# Antibody Fv variants against UPF0235 protein A3B37_02380

The target is the bacterial UPF0235 protein A3B37_02380.

Target sequence: MKISVAVKTGAREERIEEILPSEYRVSVRERPIAGKANAAVVRALAAYFAVPQSAVSIRTGHTGRRKIIEIHTSP

Starting Fv, numbered sequentially along each chain: VH: EVQLVQSGAEVKKPGESLKISCKGSGYNFSQGNIGWVRQMPGKGLEWMGIIYIFYSYIRYSPSFQGQVTISADKSITTAYLQWSSLKASDTAMYYCARLDLQKGFDYWGQGTLVTVSS VL: DIVMTQTPLSSPVTLGQPASISCRSSQSLVDKFGINLLSWLQQRPGQPPRLLIYDASNRASGVPDRFSGSGAGTDFTLKISRVEAEDVGVYYCMQRMQLPYTFGGGTKVEIK

Computed backbone of the complex, before any changes:
């Protein structure tokens, strides 16, 4: 399944908030440095959707705050 | 198997408080979300609100904002719907339903009948 | 709020014949990925609602293939190809495109 994510970096706490069924706001503590924020987003989403990190892929927006994420969930 | 088991029927008087429960089992409760739906006698379905369990935030329908409190206790895998002061117009069947992030409201509790009369 | 309008209010059907239920929304239910966020629920007499169809056309687990959903945007249809006695009940459409989530008024299917 695919979702759109708006990322907030350098947040005081990690948080995932569903705005709409396919649209999330993800806050991570990591700063936007050398892919650390992207790794934190993948890790947070994997925990939230109860999947391995390898099941979470950033499809677009690797350098931007808005990302398209693909998540492989069990049928 | 996924199950949502609700607390038993309630008969109350106007002005009394009430807290009804919805216990989830057969899935990771923290990753499920629990919505509450009212069905007045002989009427259709009305969405009241939802608790997003993992990060513990709540969204109410504007029609029910300030009228009820939605909460959950992760340690006992239970969500709650609560009134501080019941009215006769609160007489209805109340359902909890799990929001699956992919499929929507895929599992429903058996319902809790609340009767409020003098 | 998105208003959901179902027709007919009542659908008496001869056993083994098809039934067709319409749902119209006041706003588009298509998300940014082209998914129609429309569900169909069945409520048998004295029972809680049960998910039949999600995303307009996908059958939920354990739902017989005589149930099918179709439509897009603002117009949706639930079809029962051959009505069985166990299909008696009220059918609701529901949108989850935006909060508050809203339901159609229901369609009663009964055997005549």
């Amino acid at each position: 399944m695919k979702i759109s994510v708006a990322v907030k970096t350098g947040a005081r706490e990690e948080r995932i908030e569903e705005i709409l069924p396919s649209e999330y706001r993800v806050s991570v503590r990591e700063r936007p440095i050398a892919g650390k924020a992207n790794a934190a987003v993948v890790r947070a989403l994997a925990a939230y959707f109860a999947v391995p990190q390898s099941a979470v892929s950033i499809r677009t927006g690797h350098t931007g705050r808005r990302k398209i994420i693909e998540i492989h969930t069990s049928p | 198997e996924v199950q949502l088991v609700q607390s038993g029927a309630e008969v109350k008087k106007p002005g009394e408080s009430l807290k009804i429960s919805c216990k989830g089992s057969g899935y990771n409760f923290s990753q499920g979300n629990i919505g509450w739906v009212r069905q007045m006698p002989g009427k259709g379905l009305e969405w009241m609100g939802i608790i997003y369990i993992f990060y513990s935030y709540i969204r109410y329908s504007p029609s029910f904002q300030g009228q009820v409190t939605i909460s959950a206790d992760k340690s006992i895998t239970t969500a709650y719907l609560q009134w501080s002061s019941l009215k006769a117009s609160d007489t209805a069947m109340y359902y909890c339903a799990r929001l699956d992030l992919q499929k929507g409201f895929d599992y429903w509790g058996q319902g809790t009948l609340v009767t409020v009369s003098s | 709020d998105i208003v959901m309008t179902q027709t007919p209010l009542s659908s008496p059907v001869t056993l083994g014949q098809p039934a067709s239920i319409s749902c119209r929304s006041s706003q588009s239910l298509v998300d940014k990925f082209g998914i129609n966020l429309l569900s169909w629920l069945q409520q048998r007499p004295g029972q809680p609602p049960r998910l039949l169809i999600y995303d307009a056309s996908n059958r939920a687990s354990g739902v017989p293939d005589r149930f099918s959903g179709s439509g897009a945007g603002t117009d949706f249809t639930l079809k029962i190809s051959r009505v069985e006695a166990e299909d008696v009940g009220v059918y609701y459409c529901m949108q989850r495109m935006q909060l508050p989530y809203t339901f159609g008024g229901g369609t009663k299917v009964e055997i005549k």

All structures and effects on binding here are computed predictions, not measurements.

## Heavy-chain CDR-H2 and light-chain CDR-L1

With heavy-chain Y55E, the predicted complex is far looser than with the starting baseline. Y55 lies against target E14, R15, I16 and Y48, whereas the mutant has no reliable pose. Glutamate probably sacrifices broad aromatic packing while bringing negative charge near target E14.

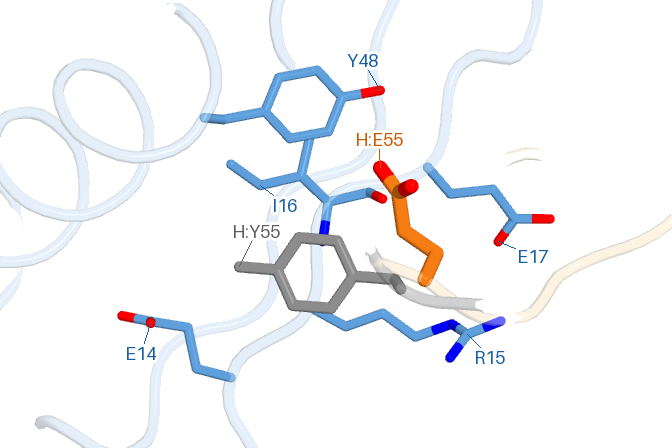
Heavy-chain Y55E overlaid on the baseline pose, with the old side chain gray, the new orange, and target E14, R15, I16, E17 and Y48 blue. These views use one predicted model apiece and draw its polar contacts as dashes; a bond that most other predictions lack is treated as absent in the text.

Next to the baseline, light-chain L37Y is predicted to bind better, and it is carried forward. Both residues touch target P21, but an aromatic face may suit the proline ring better. Heavy-chain Y55 also gains hydrogen bonds to target E14 and R15, although light-chain packing on target S4 is lost.

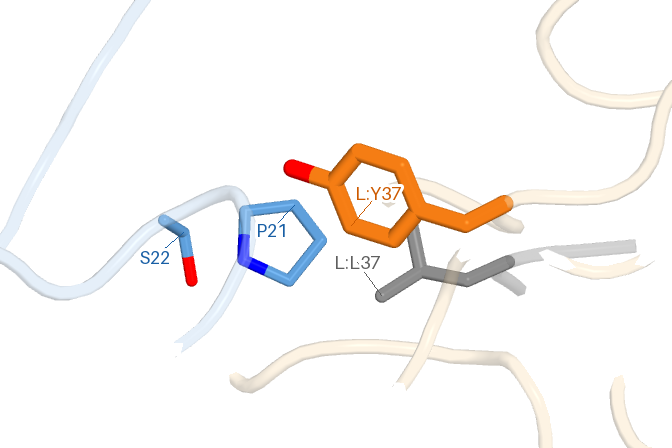
Light-chain L37Y beside target P21 and S22.

After light-chain Y37K, the Fv is expected to bind more loosely, so Y37 stays. Lysine still reaches target P21 but offers no ring. Despite some new contacts elsewhere, the salt bridge between heavy-chain R59 and target E17 disappears, which may add to the cost.

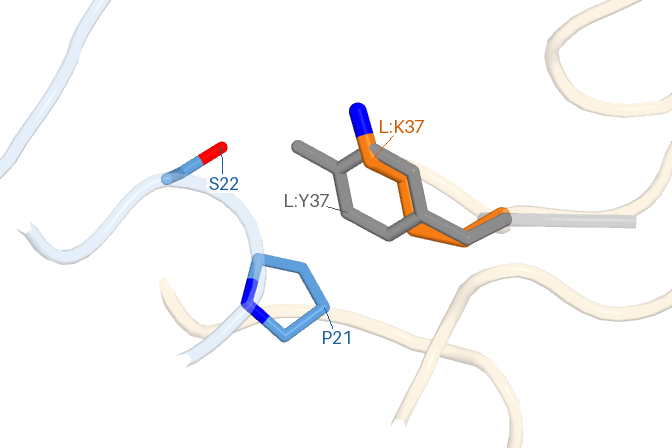
Light-chain Y37K beside target P21 and S22.

## The CDR3 and CDR1 loops

The mutant combining heavy-chain L101F with light-chain R96F is predicted to associate far less readily than the baseline. Heavy-chain L101 rests on target Y48 and F49, while light-chain R96 only grazes target P21. The mutant cannot be placed with confidence. Crowding is possible, but neither substitution can be singled out.

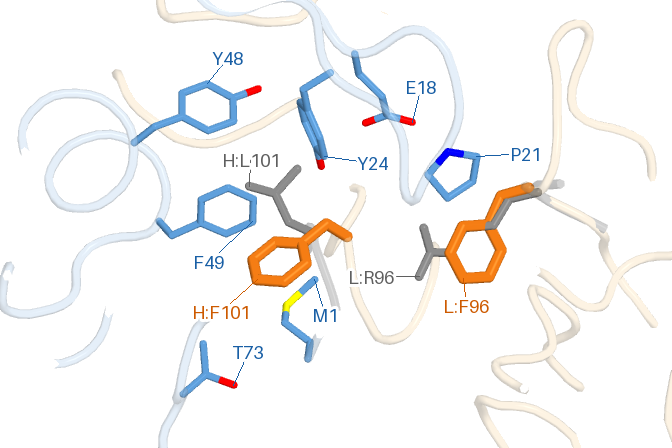
Heavy-chain L101F and light-chain R96F overlaid on the baseline pose, near target M1, P21, Y48 and F49.

Heavy-chain Q31S performs about on a par with the baseline in the prediction and is not kept. Glutamine hydrogen-bonds to the backbone of target A47 and touches A50, while serine bonds to the backbone of target Y48. One bond apparently stands in for the other.

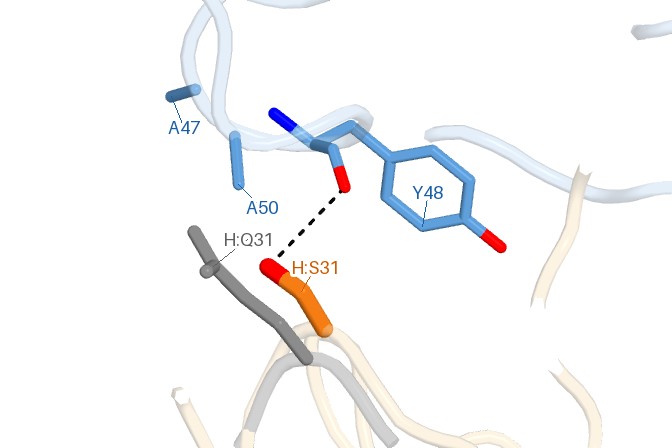
Heavy-chain Q31S beside target A47, Y48 and A50.

If light-chain F33D is introduced, the Fv is expected to be a far looser partner. F33 nestles against target K2, I3, S22 and I68, and no dependable pose emerges with aspartate. A short, charged side chain presumably cannot replace the ring on this patch.

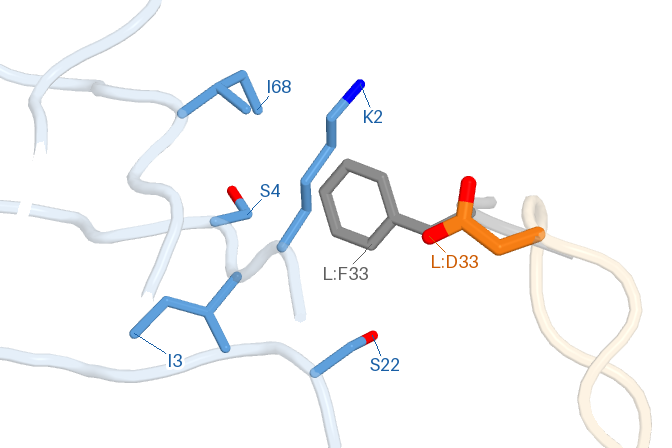
Light-chain F33D among target K2, I3, S4, S22 and I68.

With heavy-chain Q31S and light-chain Y101N together, the predicted complex is tighter, and this mutant becomes the baseline. Heavy-chain S31 again bonds to the backbone of target Y48. Light-chain Y101 only brushes target E18, and N101 makes no lasting contact. Heavy-chain L101 trades target Y48 for M1 and I71, and heavy-chain N28 meets target A50. Since Q31S alone changes little, the gain seems to need Y101N, which may let neighboring loops settle differently.

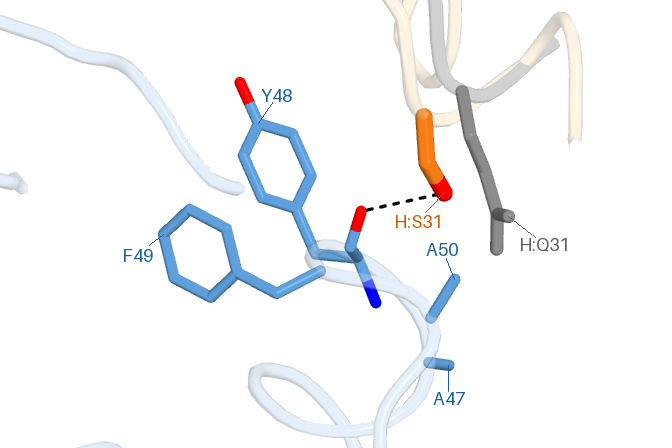
Heavy-chain Q31S beside target A47, Y48, F49 and A50.

## Around target R15 to S22

Next to this baseline, heavy-chain Y52R/Y57T is predicted to bind worse. R52 adds a salt bridge to the existing packing on target E18. T57 hydrogen-bonds to target R15, replacing tyrosine's contacts with target E17 and the E18 backbone. Heavy-chain R59 and Y55 lose their bonds to target E17 and E14, respectively. The losses may outweigh the gains, though each substitution's share is unclear.

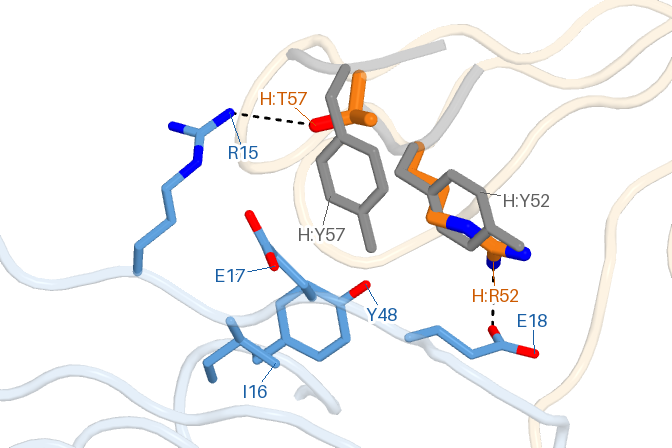
Heavy-chain Y52R/Y57T near target R15, I16, E17, E18 and Y48.

After heavy-chain S31N with light-chain Y37E, the Fv is expected to bind far more loosely. The original residues contact the target Y48 backbone and P21, respectively, and the mutant has no trustworthy pose. Disturbing either contact could be responsible.

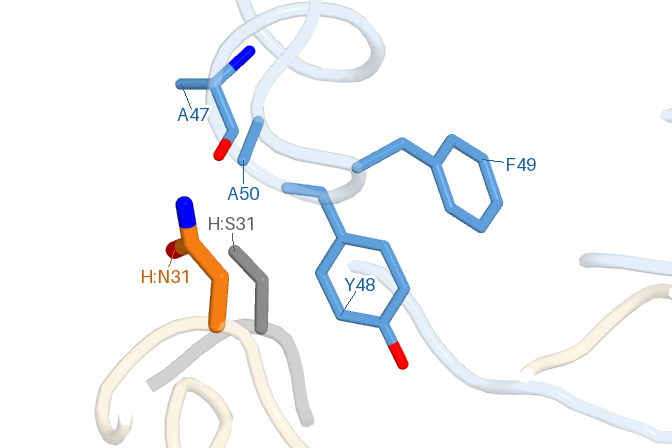
Heavy-chain S31N overlaid on the baseline pose, near target A47 to A50.

The heavy-chain Y52K mutant is predicted to associate less readily than the baseline. Lysine replaces packing on target E18 with a salt bridge, but heavy-chain Y55, Y57 and R59 lose polar bonds to target E14, E18 and E17, respectively. As with arginine here, a new charge pair accompanies a poorer network, suggesting that tyrosine helps position the loop.

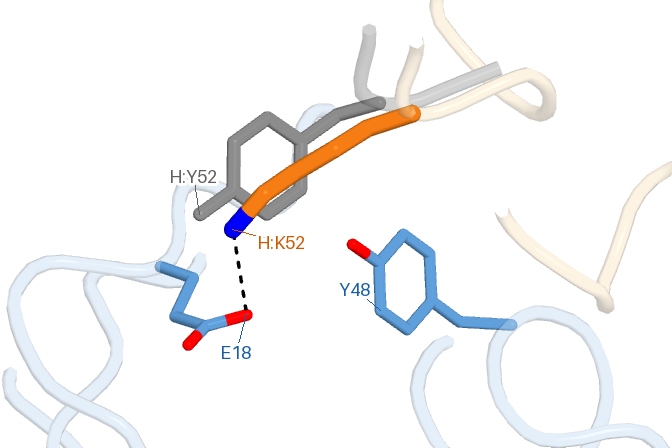
Heavy-chain Y52K beside target E18 and Y48.

Heavy-chain Y52K with light-chain F33D performs far worse than the baseline in the prediction. The rings facing target E18 and the patch around target I3 are both removed, and the pose is uncertain. This agrees with the effect of each substitution alone.

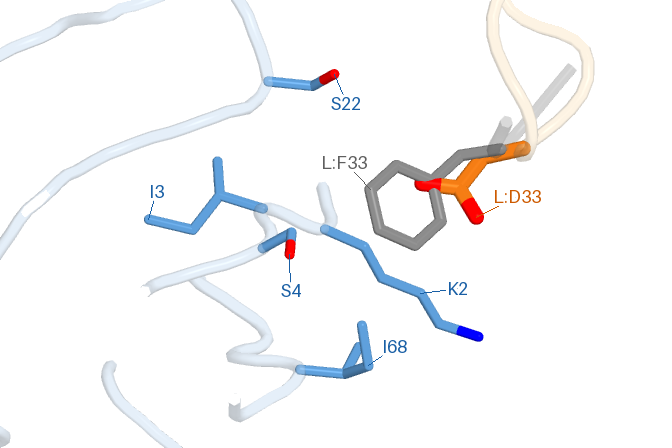
Light-chain F33D overlaid on the baseline pose, among target K2, I3, S4, S22 and I68.

If heavy-chain S31Q/Y57K is introduced, the Fv is expected to be a far looser partner. S31 and Y57 bond to the target backbone at Y48 and E18, respectively, while the mutant has no reliable placement. Lysine might be repelled by target R15, but it is not tested alone.

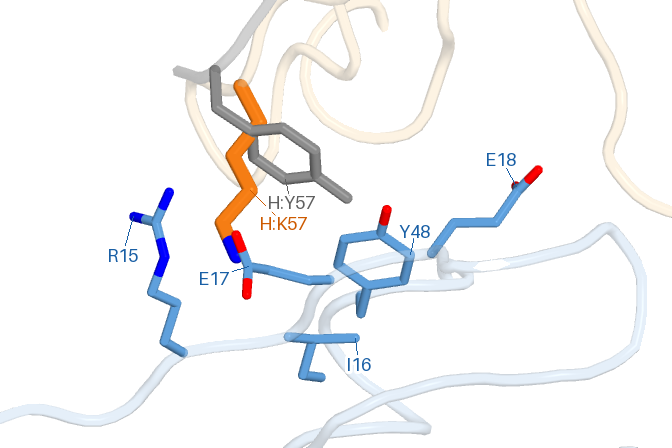
Heavy-chain Y57K overlaid on the baseline pose, near target R15 to E18 and Y48.

With light-chain D31I, the predicted complex is far looser than with the baseline. D31 hydrogen-bonds to target S22, which an isoleucine side chain cannot do. Losing that bond is a plausible cause, although there is no dependable mutant pose to inspect.

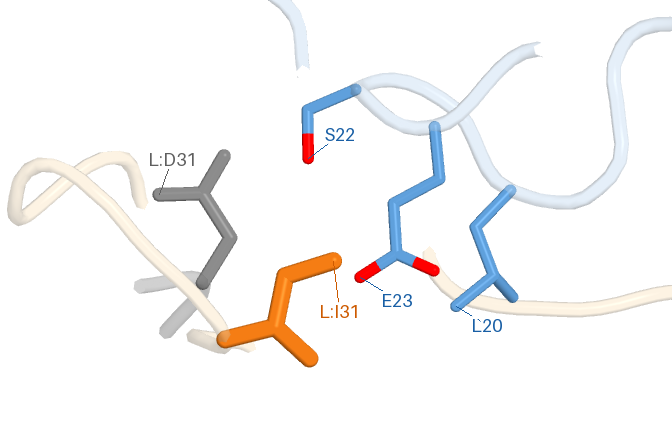
Light-chain D31I overlaid on the baseline pose, near target L20, S22 and E23.

## Around the target helix end

Next to the baseline, heavy-chain S31E is predicted to bind far worse. Glutamate touches target A50 but gives up the backbone bond to target Y48. Heavy-chain N28, R59 and L101 lose contacts with target A50, E17 and I71, respectively. Backbone carbonyls at this end of a helix favor hydrogen-bond donors and probably repel a carboxylate.

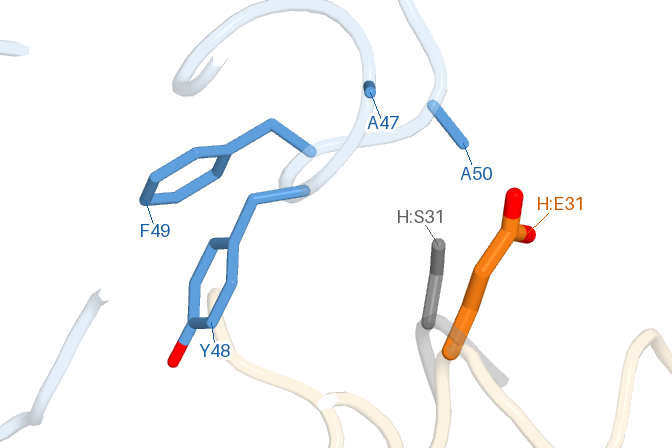
Heavy-chain S31E beside target A47 to A50.

After heavy-chain L101M, the Fv is expected to bind about as before, and leucine stays. Methionine keeps the packing on target M1 and F49 but misses I71. Either nonpolar side chain seems adequate for this hydrophobic patch.

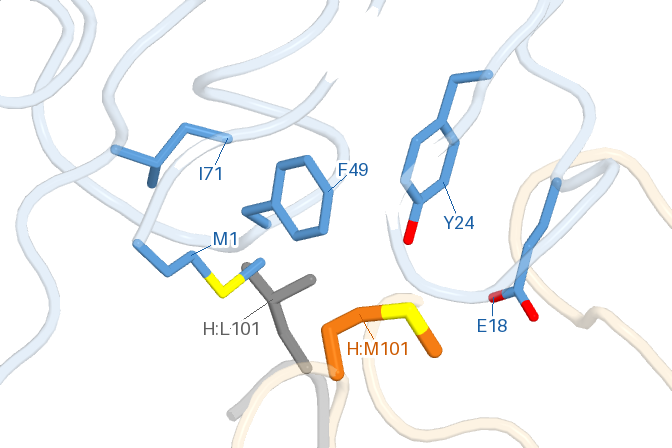
Heavy-chain L101M near target M1, Y24, F49 and I71.

The heavy-chain S31F mutant is predicted to associate less readily than the baseline. Phenylalanine exchanges the backbone bond to target Y48 for packing on A50, while heavy-chain N28 and F54 lose touch with target A50 and A47. The ring cannot donate the bond, and its bulk may displace its neighbors.

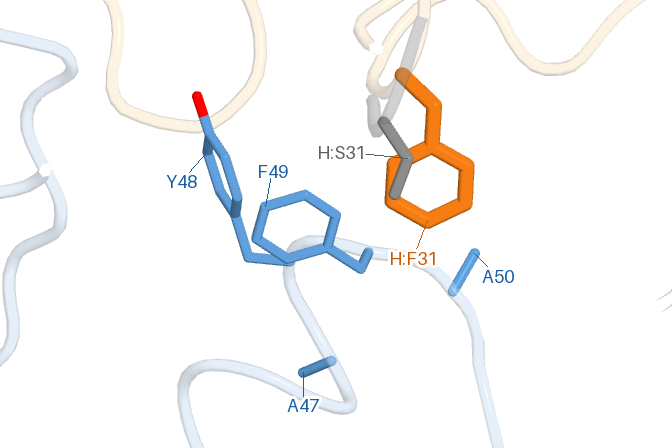
Heavy-chain S31F beside target A47 to A50.

## CDR-H2 along the target strand

Heavy-chain Y57D performs better than the baseline in the prediction and is carried forward. Aspartate gives up tyrosine's contacts with target E17 and the E18 backbone for a salt bridge to target R15. Heavy-chain R59 keeps its bridge to target E17, so opposite charges now pair at both positions. This complementarity probably outweighs the lost bond between heavy-chain Y55 and target E14. Heavy-chain S31 also gains contact with target F49.

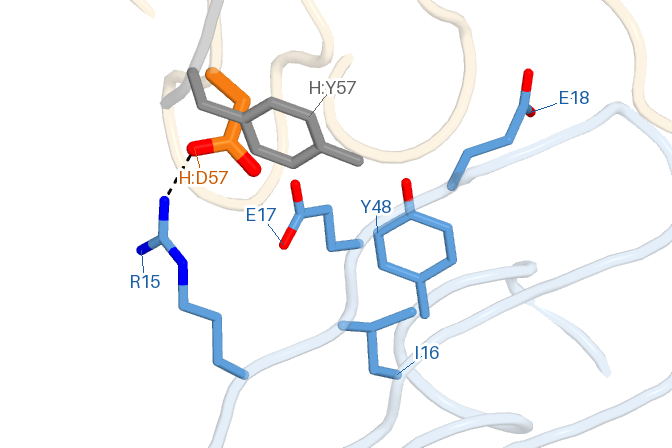
Heavy-chain Y57D near target R15, I16, E17, E18 and Y48.

## The whole interface

The best design carries heavy-chain Q31S/Y57D and light-chain L37Y/Y101N. Its interface is confidently modelled, and it is predicted to bind far better than the start.

Final Fv: VH: EVQLVQSGAEVKKPGESLKISCKGSGYNFSSGNIGWVRQMPGKGLEWMGIIYIFYSDIRYSPSFQGQVTISADKSITTAYLQWSSLKASDTAMYYCARLDLQKGFDYWGQGTLVTVSS VL: DIVMTQTPLSSPVTLGQPASISCRSSQSLVDKFGINYLSWLQQRPGQPPRLLIYDASNRASGVPDRFSGSGAGTDFTLKISRVEAEDVGVYYCMQRMQLPNTFGGGTKVEIK

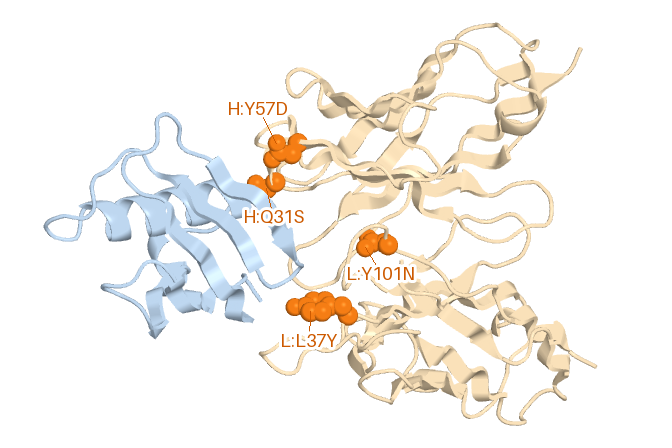
The final complex, with the target pale blue, the Fv pale orange and side chains that differ from the start as orange spheres.

The predictions favor aromatic packing on this target: heavy-chain Y55 across target E14 to I16 and Y48, heavy-chain Y52 on target E18, light-chain F33 on the patch around target I3 and I68, and light-chain Y37 on target P21. Leucine or methionine suits heavy-chain 101, facing target M1 and F49.

Among polar residues, they favor heavy-chain D57 and R59 opposite target R15 and E17, and light-chain D31 beside target S22. Heavy-chain 31 does best with a neutral donor such as serine. Alongside that serine, asparagine is preferred to tyrosine at light-chain 101.

They disfavor glutamate or phenylalanine at heavy-chain 31, isoleucine at light-chain 31, and the charged replacements tried for the four favored rings. A new salt bridge appears worthwhile only when the neighboring one, from heavy-chain R59 to target E17, survives.